The target was a SnoaL-like domain-containing protein from the Terrabacteria group.

Target sequence: MQEMTELKTVMTGFYDALSSGDEAFMDALICRHAGVLGIGTDPDEWWEGHATLRSKMKTQMAEMGGSVRIVGSDPRAYAEGSVGWVADRPRFRLDDGTESPIRLTATFHKEQDAWKLVQFHVSVGVPNEELIGKELTV

Starting nanobody, numbered sequentially along the chain: QVQLVQSGGGLVQAGGSLRLSCAASVRLISIIKIGWYRQAPGKQRELVADIESDGKTNYADSGKGRFTISRDNAKNTVYLQMNRLKPEDTAVYYCHAIRIFSPSRNAWGQGTQVTVSS

The two are predicted to dock like this:
Amino acid sequence: MQEMTELKTVMTGFYDALSSGDEAFMDALICRHAGVLGIGTDPDEWWEGHATLRSKMKTQMAEMGGSVRIVGSDPRAYAEGSVGWVADRPRFRLDDGTESPIRLTATFHKEQDAWKLVQFHVSVGVPNEELIGKELTV
Amino acid sequence: QVQLVQSGGGLVQAGGSLRLSCAASVRLISIIKIGWYRQAPGKQRELVADIESDGKTNYADSGKGRFTISRDNAKNTVYLQMNRLKPEDTAVYYCHAIRIFSPSRNAWGQGTQVTVSS
């Protein structure tokens, strides 16, 4: 496997599209084949398929309204053949400067000359000791 | 859609204390910032206090030293303890939350009246 700087640029583009509401970029980025999946931070955020994911990302962009940005940190990107994967700890940044970090992994498939988003998963870090003995939801 | 249900307001004499509660329909860990705004008649809504996802608290000058914001993750509830209340604290207090990566980024509670008599 090899480091893939192009995927770091693709991830920056994903963050910028979410932040600016670039629906055309987002729609073109999302892979159209079966198996596309987005996993958000809320228990019910398990979005299967291109149509569902596109719709949910459109809603997310509208809710951010240009007042919330996602700022990349230090994305780590690798590829093997036509498959790529990225991990990053981006931050949500509000207009007042408040930031909240999240953890992200994403997978890509290279279709012709473009990397297409196949799956992403975002989470919020919680100390393990805060979860012991508690009922969890996914 | 996040629901924020408020309680704990009412009438109190100057110098007294009240504790406001705001219960969220989602886990607090999924909320980037949650806190309290207030609006007195004829005034603009203003920040009172908020707490960020990492526990950092922020206070407006009007309540600094008298008000304490806290949260109970197990109950998905945020509290505003208001001590040494003054008549100028009289207002409708609104709970407000901003969520991480959610279709419903902003949510407001229904409002609760706080009245401080002299």
């Amino acid at each position: 496997m090899q480091e893939m700087t192009e995927l770091k640029t693709v991830m920056t583009g994903f963050y910028d599209a979410l932040s600016s509401g670039d629906e055309a970029f987002m729609d073109a980025l999302i892979c159209r084949h079966a198996g596309v999946l987005g996993i958000g931070t809320d228990p019910d955020e398990w979005w299967e398929g291109h149509a569902t994911l596109r719709s949910k990302m459109k809603t997310q962009m509208a809710e951010m309204g240009g007042s919330v940005r996602i700022v990349g940190s230090d994305p780590r990107a690798y590829a093997e053949g036509s498959v790529g994967w990225v991990a990053d700890r981006p931050r949500f940044r509000l207009d007042d400067g408040t930031e909240s970090p999240i953890r992200l992994t994403a997978t890509f498939h290279k279709e012709q000359d473009a990397w297409k988003l196949v799956q992403f998963h975002v989470s919020v870090g919680v100390p393990n000791e805060e979860l012991i003995g508690k009922e969890l939801t996914v | 859609q996040v629901q924020l249900v408020q309680s704990g307001g009412g009438l109190v004499q100057a110098g007294g204390s009240l504790r406001l509660s705001c219960a969220a329909s989602v886990r607090l860990i999924s909320i980037i910032k949650i806190g309290w705004y207030r609006q007195a008649p004829g005034k603009q809504r203003e920040l009172v206090a908020d707490i960020e996802s990492d526990g950092k608290t922020n206070y407006a000058d009007s309540g600094k030293g008298r008000f304490t914001i806290s949260r109970d993750n197990a109950k998905n509830t945020v509290y505003l303890q208001m001590n040494r209340l003054k008549p100028e604290d009289t207002a409708v207090y609104y709970c407000h939350a901003i969520r991480i990566f959610s279709p419903s980024r902003n949510a407001w509670g229904q409002g609760t009246q706080v009245t401080v008599s002299s």

All structures and binding outcomes here were computational predictions, and none was measured.

Candidate 1 combined S30W, F101Y and S102T on the starting nanobody, the first reference. Binder Ser30 had no stable contact, Phe101 rested against target Gln60, Phe92 and Val122, and Ser102 grazed target Gln60 and Glu63. The variant's predicted affinity for the target decreased. No reliable pose emerged, so the loss could not be traced to any one substitution, and none was kept.

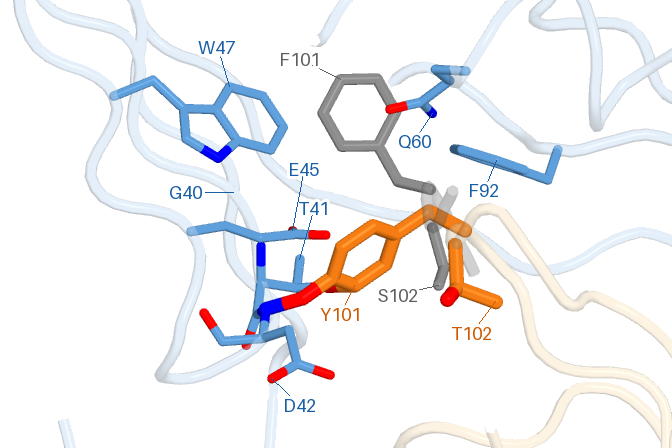
F101Y and S102T near target Asp42, Glu45, Gln60 and Phe92, with old side chains in gray, new ones in orange and target residues in blue. Each close-up shows one of several predicted models, with close polar atoms joined by dashes; a bond that most other predictions lack is treated as absent in the text.

Candidate 2 carried I100V in CDR3, where the isoleucine lay against target Phe92. Its modelled binding paralleled that of the reference. Valine touched target Phe92, Ile102 and Val124, and its backbone hydrogen-bonded to target Thr41. The smaller branched side chain apparently served this nonpolar patch about equally well here, and the reference was unchanged.

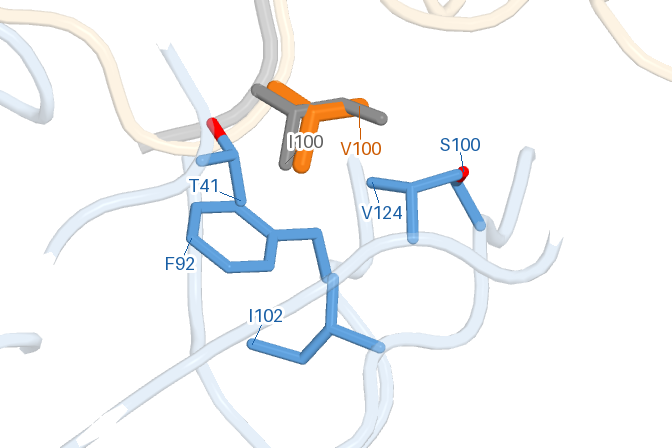
I100V with target Thr41, Phe92, Ile102 and Val124.

Candidate 3 introduced K33S in CDR1. The lysine formed a salt bridge with target Asp96 and both hydrogen-bonded to and leaned on target Thr98. Carrying K33S, the modelled complex appeared less stable than the reference. It could not be placed with confidence and was dropped. Serine probably lacked both the reach and the charge to engage the aspartate.

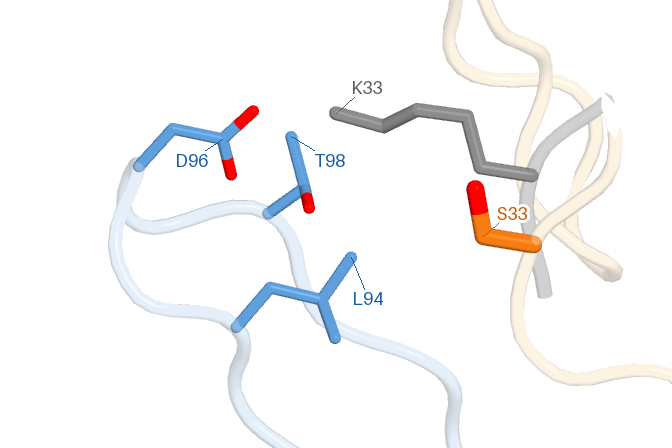
K33S with target Leu94, Asp96 and Thr98.

Candidate 4 tested S102E, replacing the CDR3 serine that brushed target Gln60 and Glu63. Predicted affinity was maintained. Glutamate made the same marginal contacts, while elsewhere binder Asn73 gained a hydrogen bond to target Glu130. The new acid seemed to find no useful partner, and the reference kept its serine.

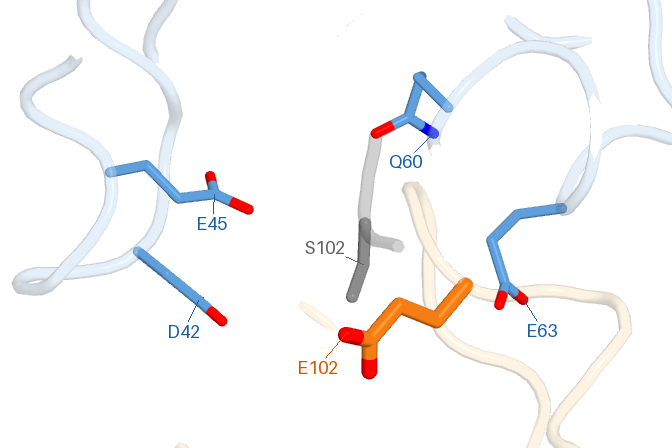
S102E with target Asp42, Glu45, Gln60 and Glu63.

Candidate 5 placed I100R at the binder's contact with target Phe92. Its computed binding underperformed the reference, and no dependable pose was found. A long, charged side chain was probably a poor match for a nonpolar patch that had accommodated isoleucine and valine. Ile100 stayed.

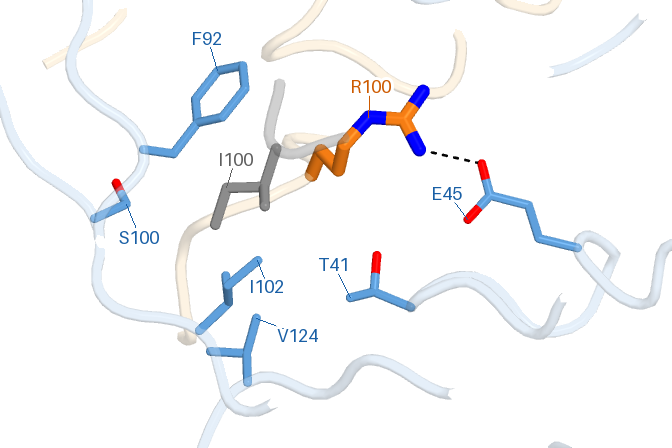
I100R with target Phe92, Ile102 and Val124.

Candidate 6 carried D54E in CDR2, where the aspartate had no persistent contact with the target. The predicted complex appeared more stable than the reference. Glu54 formed a salt bridge with target Arg91 and rested on target Pro101. The extra methylene probably brought the same negative charge within reach of the arginine. This candidate became the reference.

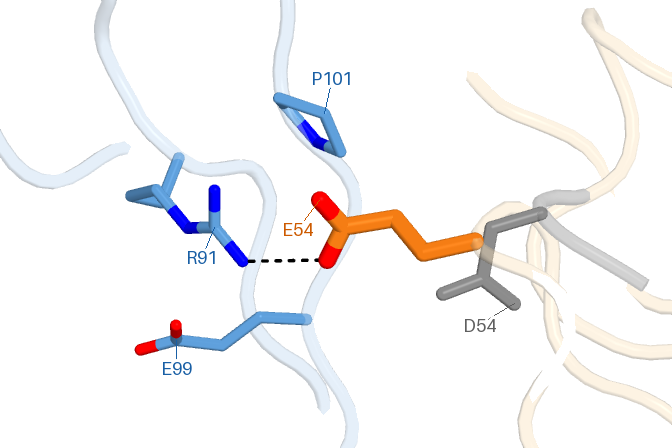
D54E with target Arg91, Glu99 and Pro101.

Candidate 7 combined F101M, S102Q and P103R in CDR3. In the reference, Phe101 sat among target Gln60, Ile70, Phe92, Ile102 and Val122, Ser102 skimmed target Gln60 and Glu63, and Pro103 lay against that glutamate. Predicted affinity decreased. Met101 retained only target Gln60 and Phe92, and Gln102 made only glancing contacts. Arg103 touched target Glu63 and bonded to it through the backbone, while binder Arg105 lost its backbone bond to that residue. Poorer filling of the hydrophobic site was a plausible cause, but the substitutions were not separated, and all were discarded.

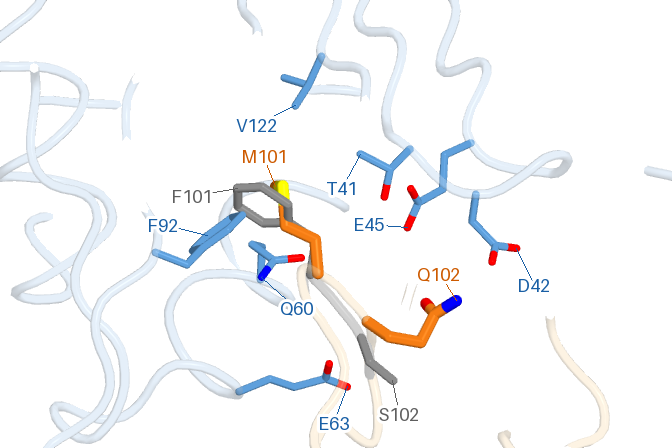
F101M and S102Q with target Asp42, Glu45, Gln60, Glu63, Phe92 and Val122.

Candidate 8 introduced S102R, again at the serine that lightly met target Gln60 and Glu63. Its modelled binding outperformed the reference. Arg102 formed salt bridges with target Asp42 and Glu45, hydrogen-bonded to Gln60 and lay against Glu63. Binder Phe101 gained a backbone bond to target Gln60 and binder Ile32 reached target Thr98 and Glu99, although binder Arg105 lost its backbone-mediated bonds with target Glu63. A long, positive side chain likely exploited an acidic cluster that serine and glutamate had left unused. S102R joined D54E in the new reference.

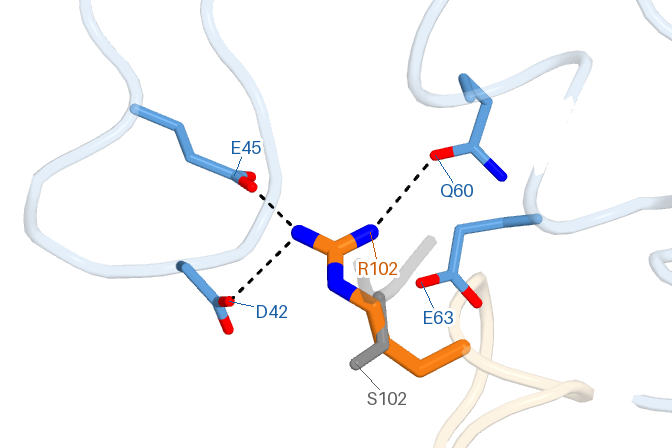
S102R with target Asp42, Glu45, Gln60 and Glu63.

Candidate 9 applied I100V to this reference, in which the isoleucine touched target Phe92 and Ser100. Carrying I100V, the computed complex appeared less stable than the reference. Valine kept Phe92 but not Ser100, and binder Asn73 came against target Glu130. The substitution had been neutral earlier, so the isoleucine's extra carbon may have mattered only once the loop sat close enough to use it. Ile100 was retained.

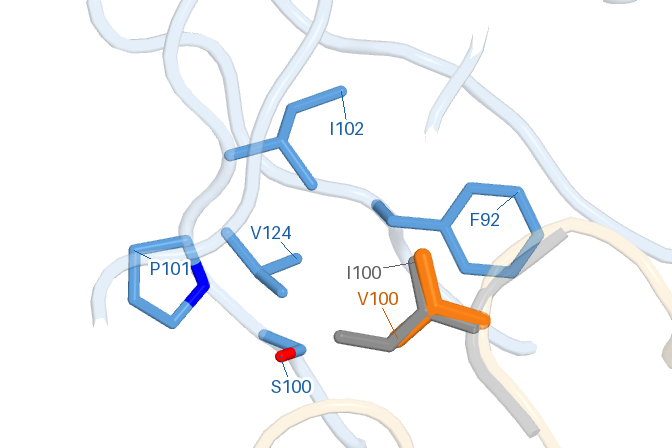
I100V with target Phe92, Ser100, Ile102 and Val124.

Candidate 10 tested S104G, removing a CDR3 serine that hydrogen-bonded to target Glu63. Predicted affinity decreased sharply. Glycine bonded to Glu63 backbone to backbone, and binder Pro103 shifted from that residue to target Met64. Binder Arg102 lost its bond to target Gln60, and binder Arg27 lost a salt bridge with target Glu130. Glycine's flexibility may have unsettled the loop and the wider pose, and the substitution was rejected.

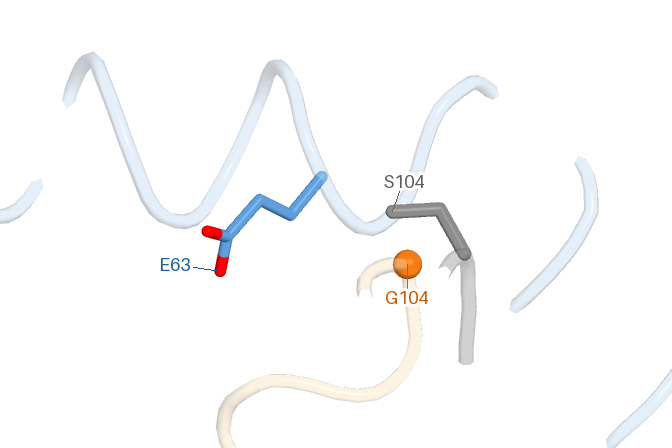
S104G with target Glu63.

Candidate 11 carried R99Q in CDR3, where the arginine paired with target Asp42. Its computed binding underperformed the reference. Gln99 held no lasting contact. Binder Phe101 lost its packing against target Gln60, Arg102 its hydrogen bond to the same residue, and Pro103 its contact with target Phe92, while binder Ser104 gained a bond to the target Glu63 backbone. The salt bridge had probably helped seat the whole loop, and Arg99 was kept.

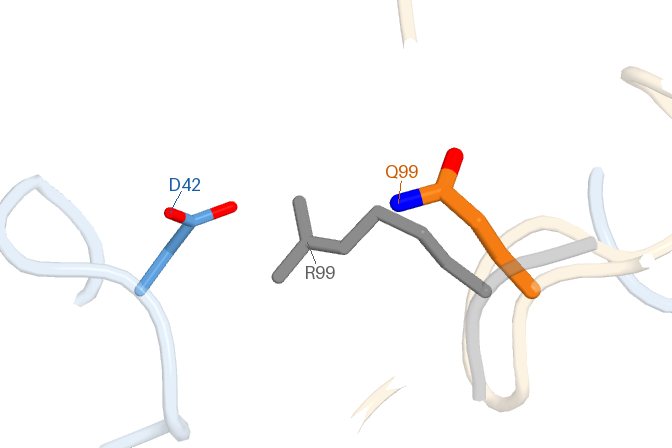
R99Q with target Asp42.

Candidate 12 introduced E52D, shortening the CDR2 glutamate that rested on target Thr98. The modelled complex appeared as stable as the reference. Asp52 only grazed target Thr98 and Glu99. Binder Ser104 settled against target Glu63, and the salt bridge from binder Arg27 to target Glu130 disappeared. Close packing at position 52 seemed to contribute little, and the reference stood.

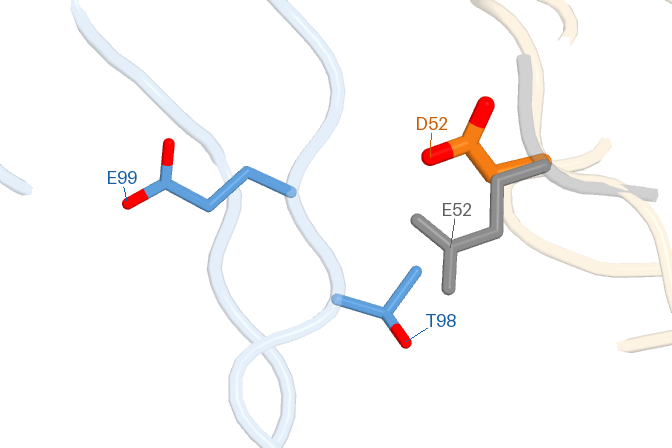
E52D with target Thr98 and Glu99.

Candidate 13 placed K33P at the binder lysine that paired with target Asp96 and touched Thr98. Predicted affinity fell steeply, and no credible pose was obtained. Like serine, proline removed the positive charge. It also lacks a backbone amide hydrogen and may have distorted the end of CDR1, which could explain the larger loss. Lys33 remained.

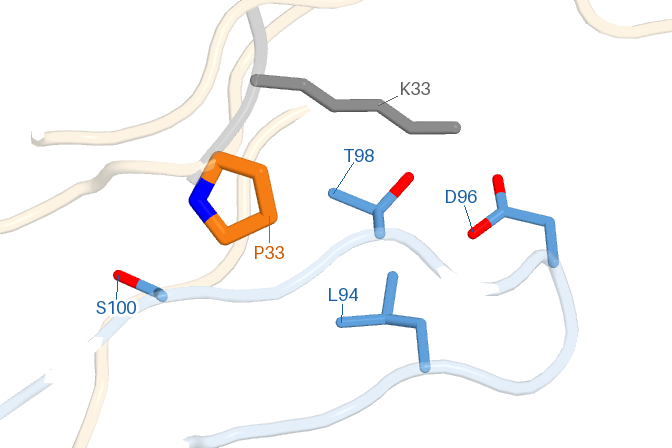
K33P with target Leu94, Asp96, Thr98 and Ser100.

Candidate 14 tested P103H in CDR3, where the proline nestled against target Glu63, Val68 and Phe92. Its modelled binding fell far short of the reference. His103 kept only faint contact with Glu63. Binder Lys33 gained a hydrogen bond to target Thr98, but binder Arg27 lost its pairing with target Glu130. Proline's compact nonpolar ring and restrained backbone probably fitted this site in a way the larger, polar histidine could not. The candidate was set aside.

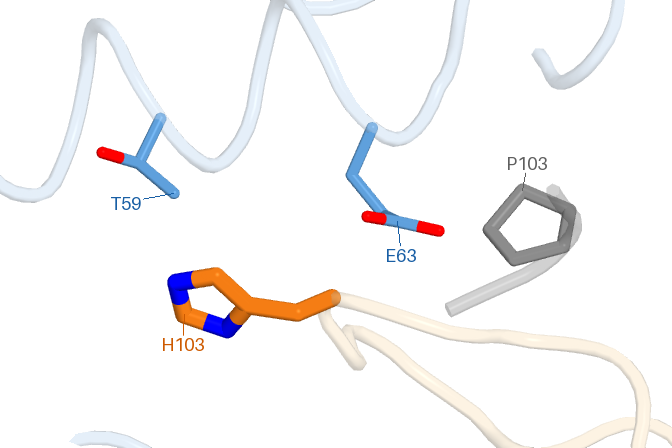
P103H with target Thr59 and Glu63, with the old binder superposed on the new pose.

Candidate 15 carried R27K in CDR1, at the arginine that formed a salt bridge with target Glu130. The predicted complex appeared as stable as the reference. Lysine preserved the bridge, though it lay near the like charge of target Lys134. Either basic residue seemed adequate, and the reference kept Arg27.

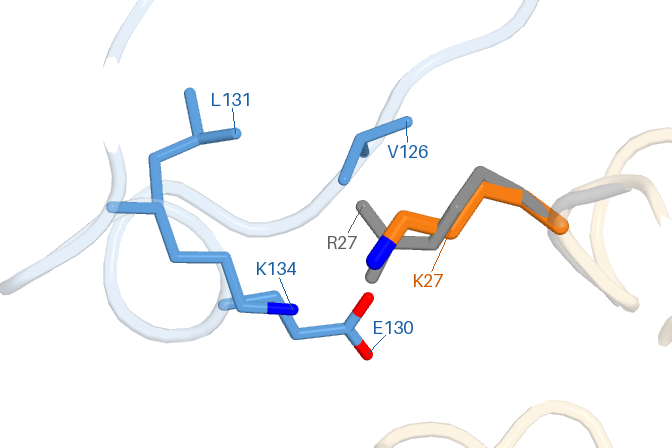
R27K with target Glu130 and Lys134.

Candidate 16 introduced E52I at the binder glutamate beside target Thr98. Computed affinity decreased. Isoleucine still touched Thr98, binder Ser104 came against target Glu63, and binder Arg27 lost its bridge to target Glu130. The same distant changes had accompanied the neutral E52D, so the contacts did not explain the loss. The position may prefer an acidic or polar side chain, and Glu52 stayed.

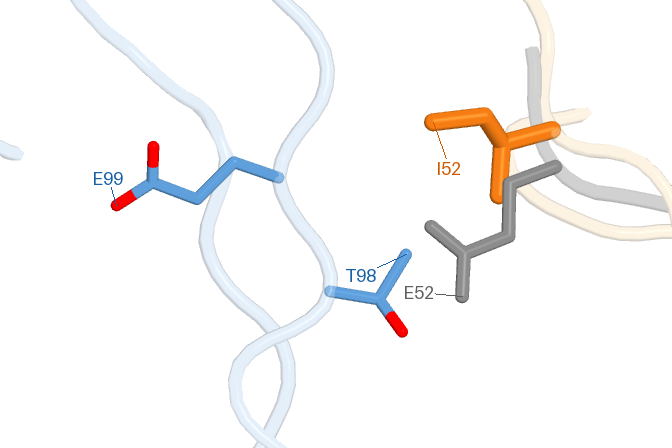
E52I with target Thr98 and Glu99.

Candidate 17 combined I29V in CDR1 with S104R and R105K in CDR3. Binder Ile29 lay against target Gly125, Ser104 hydrogen-bonded to target Glu63, and Arg105 leaned on that glutamate and formed a salt bridge with it. The variant's predicted binding outperformed the reference. Val29 touched target Val124, and Arg104 hydrogen-bonded to the backbone of target Ala62. Arg104 and Lys105 each rested against target Glu63 and bonded to it through their own backbones, without a salt bridge. A closer fit along this target helix may have helped, but no substitution could be credited individually. All were carried into the new reference.

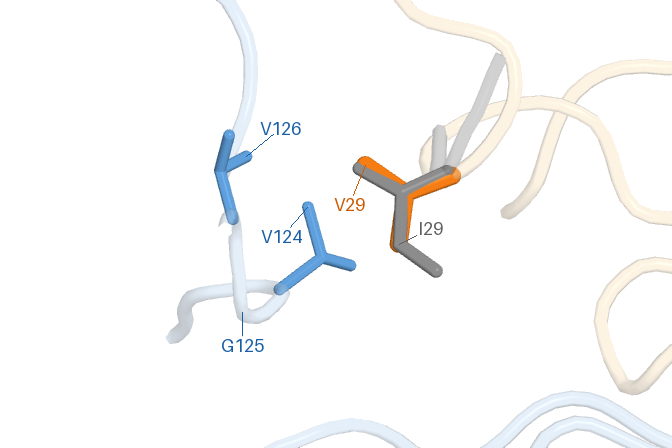
I29V with target Val124, Gly125 and Val126.

Candidate 18 tested S53F in CDR2, where the serine hydrogen-bonded to target Ser100. Carrying S53F, the modelled complex appeared less stable than the reference. Phenylalanine lay against target Ser100 and Pro101 without the hydrogen bond, and binder Arg27 exchanged its salt bridge with target Glu130 for a bond to that residue's backbone. The added bulk apparently did not repay the lost polar contact, so Ser53 was retained.

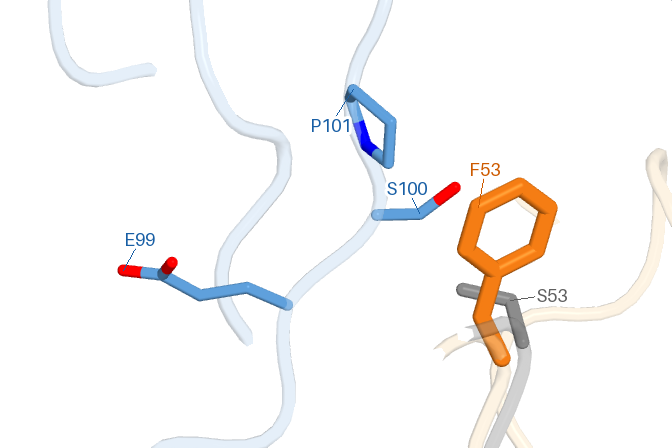
S53F with target Glu99, Ser100 and Pro101.

The best design overall was candidate 17, carrying I29V, D54E, S102R, S104R and R105K. Its predicted binding was far better than that of the starting nanobody, and its interface was modelled with moderate confidence.

Final sequence: QVQLVQSGGGLVQAGGSLRLSCAASVRLVSIIKIGWYRQAPGKQRELVADIESEGKTNYADSGKGRFTISRDNAKNTVYLQMNRLKPEDTAVYYCHAIRIFRPRKNAWGQGTQVTVSS

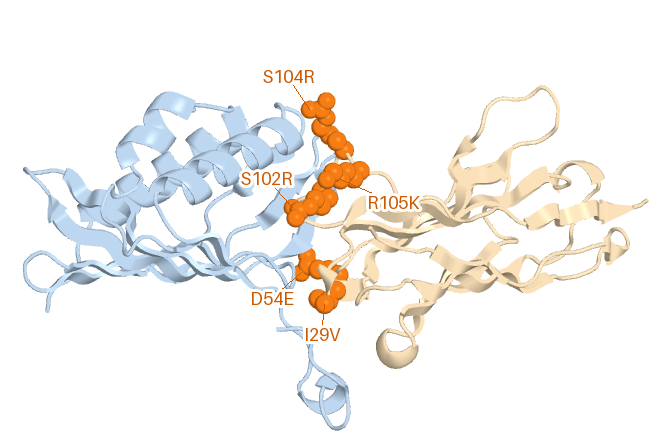
The final complex, with the target in pale blue, the binder in pale orange and side chains that differ from the start as orange spheres.

The predictions favored a nonpolar center surrounded by matched charges. Binder Ile32, Ile100, Phe101 and Pro103 gathered around target Phe92, with Phe101 also reaching target Ile102 and Val122. Isoleucine was preferred at position 100 and proline at 103. Phenylalanine was the safest choice at 101, although its alternatives were tried only in combinations.

Around that center, the models favored long basic side chains on the binder: Lys33 for target Asp96, Arg99 for Asp42, Arg102 for Asp42 and Glu45, and arginine or lysine at 27 for Glu130. Target Arg91 called for an acid long enough to reach it, supplied by binder Glu54. A small hydrogen-bonding residue suited binder position 53, and either acid suited 52. Binder Val29 against target Val124, and Arg104 and Lys105 along target Ala62 and Glu63, were supported only as a set.

The predictions argued against removing the positive charge at binder position 33 or 99, placing arginine at 100, or shortening Ile100 once Glu54 and Arg102 were present. They also disfavored isoleucine at 52 and phenylalanine at 53. The largest predicted losses came from proline at 33, histidine at 103 and glycine at 104, all of which risked changing the shape of the binder's backbone along with its contacts.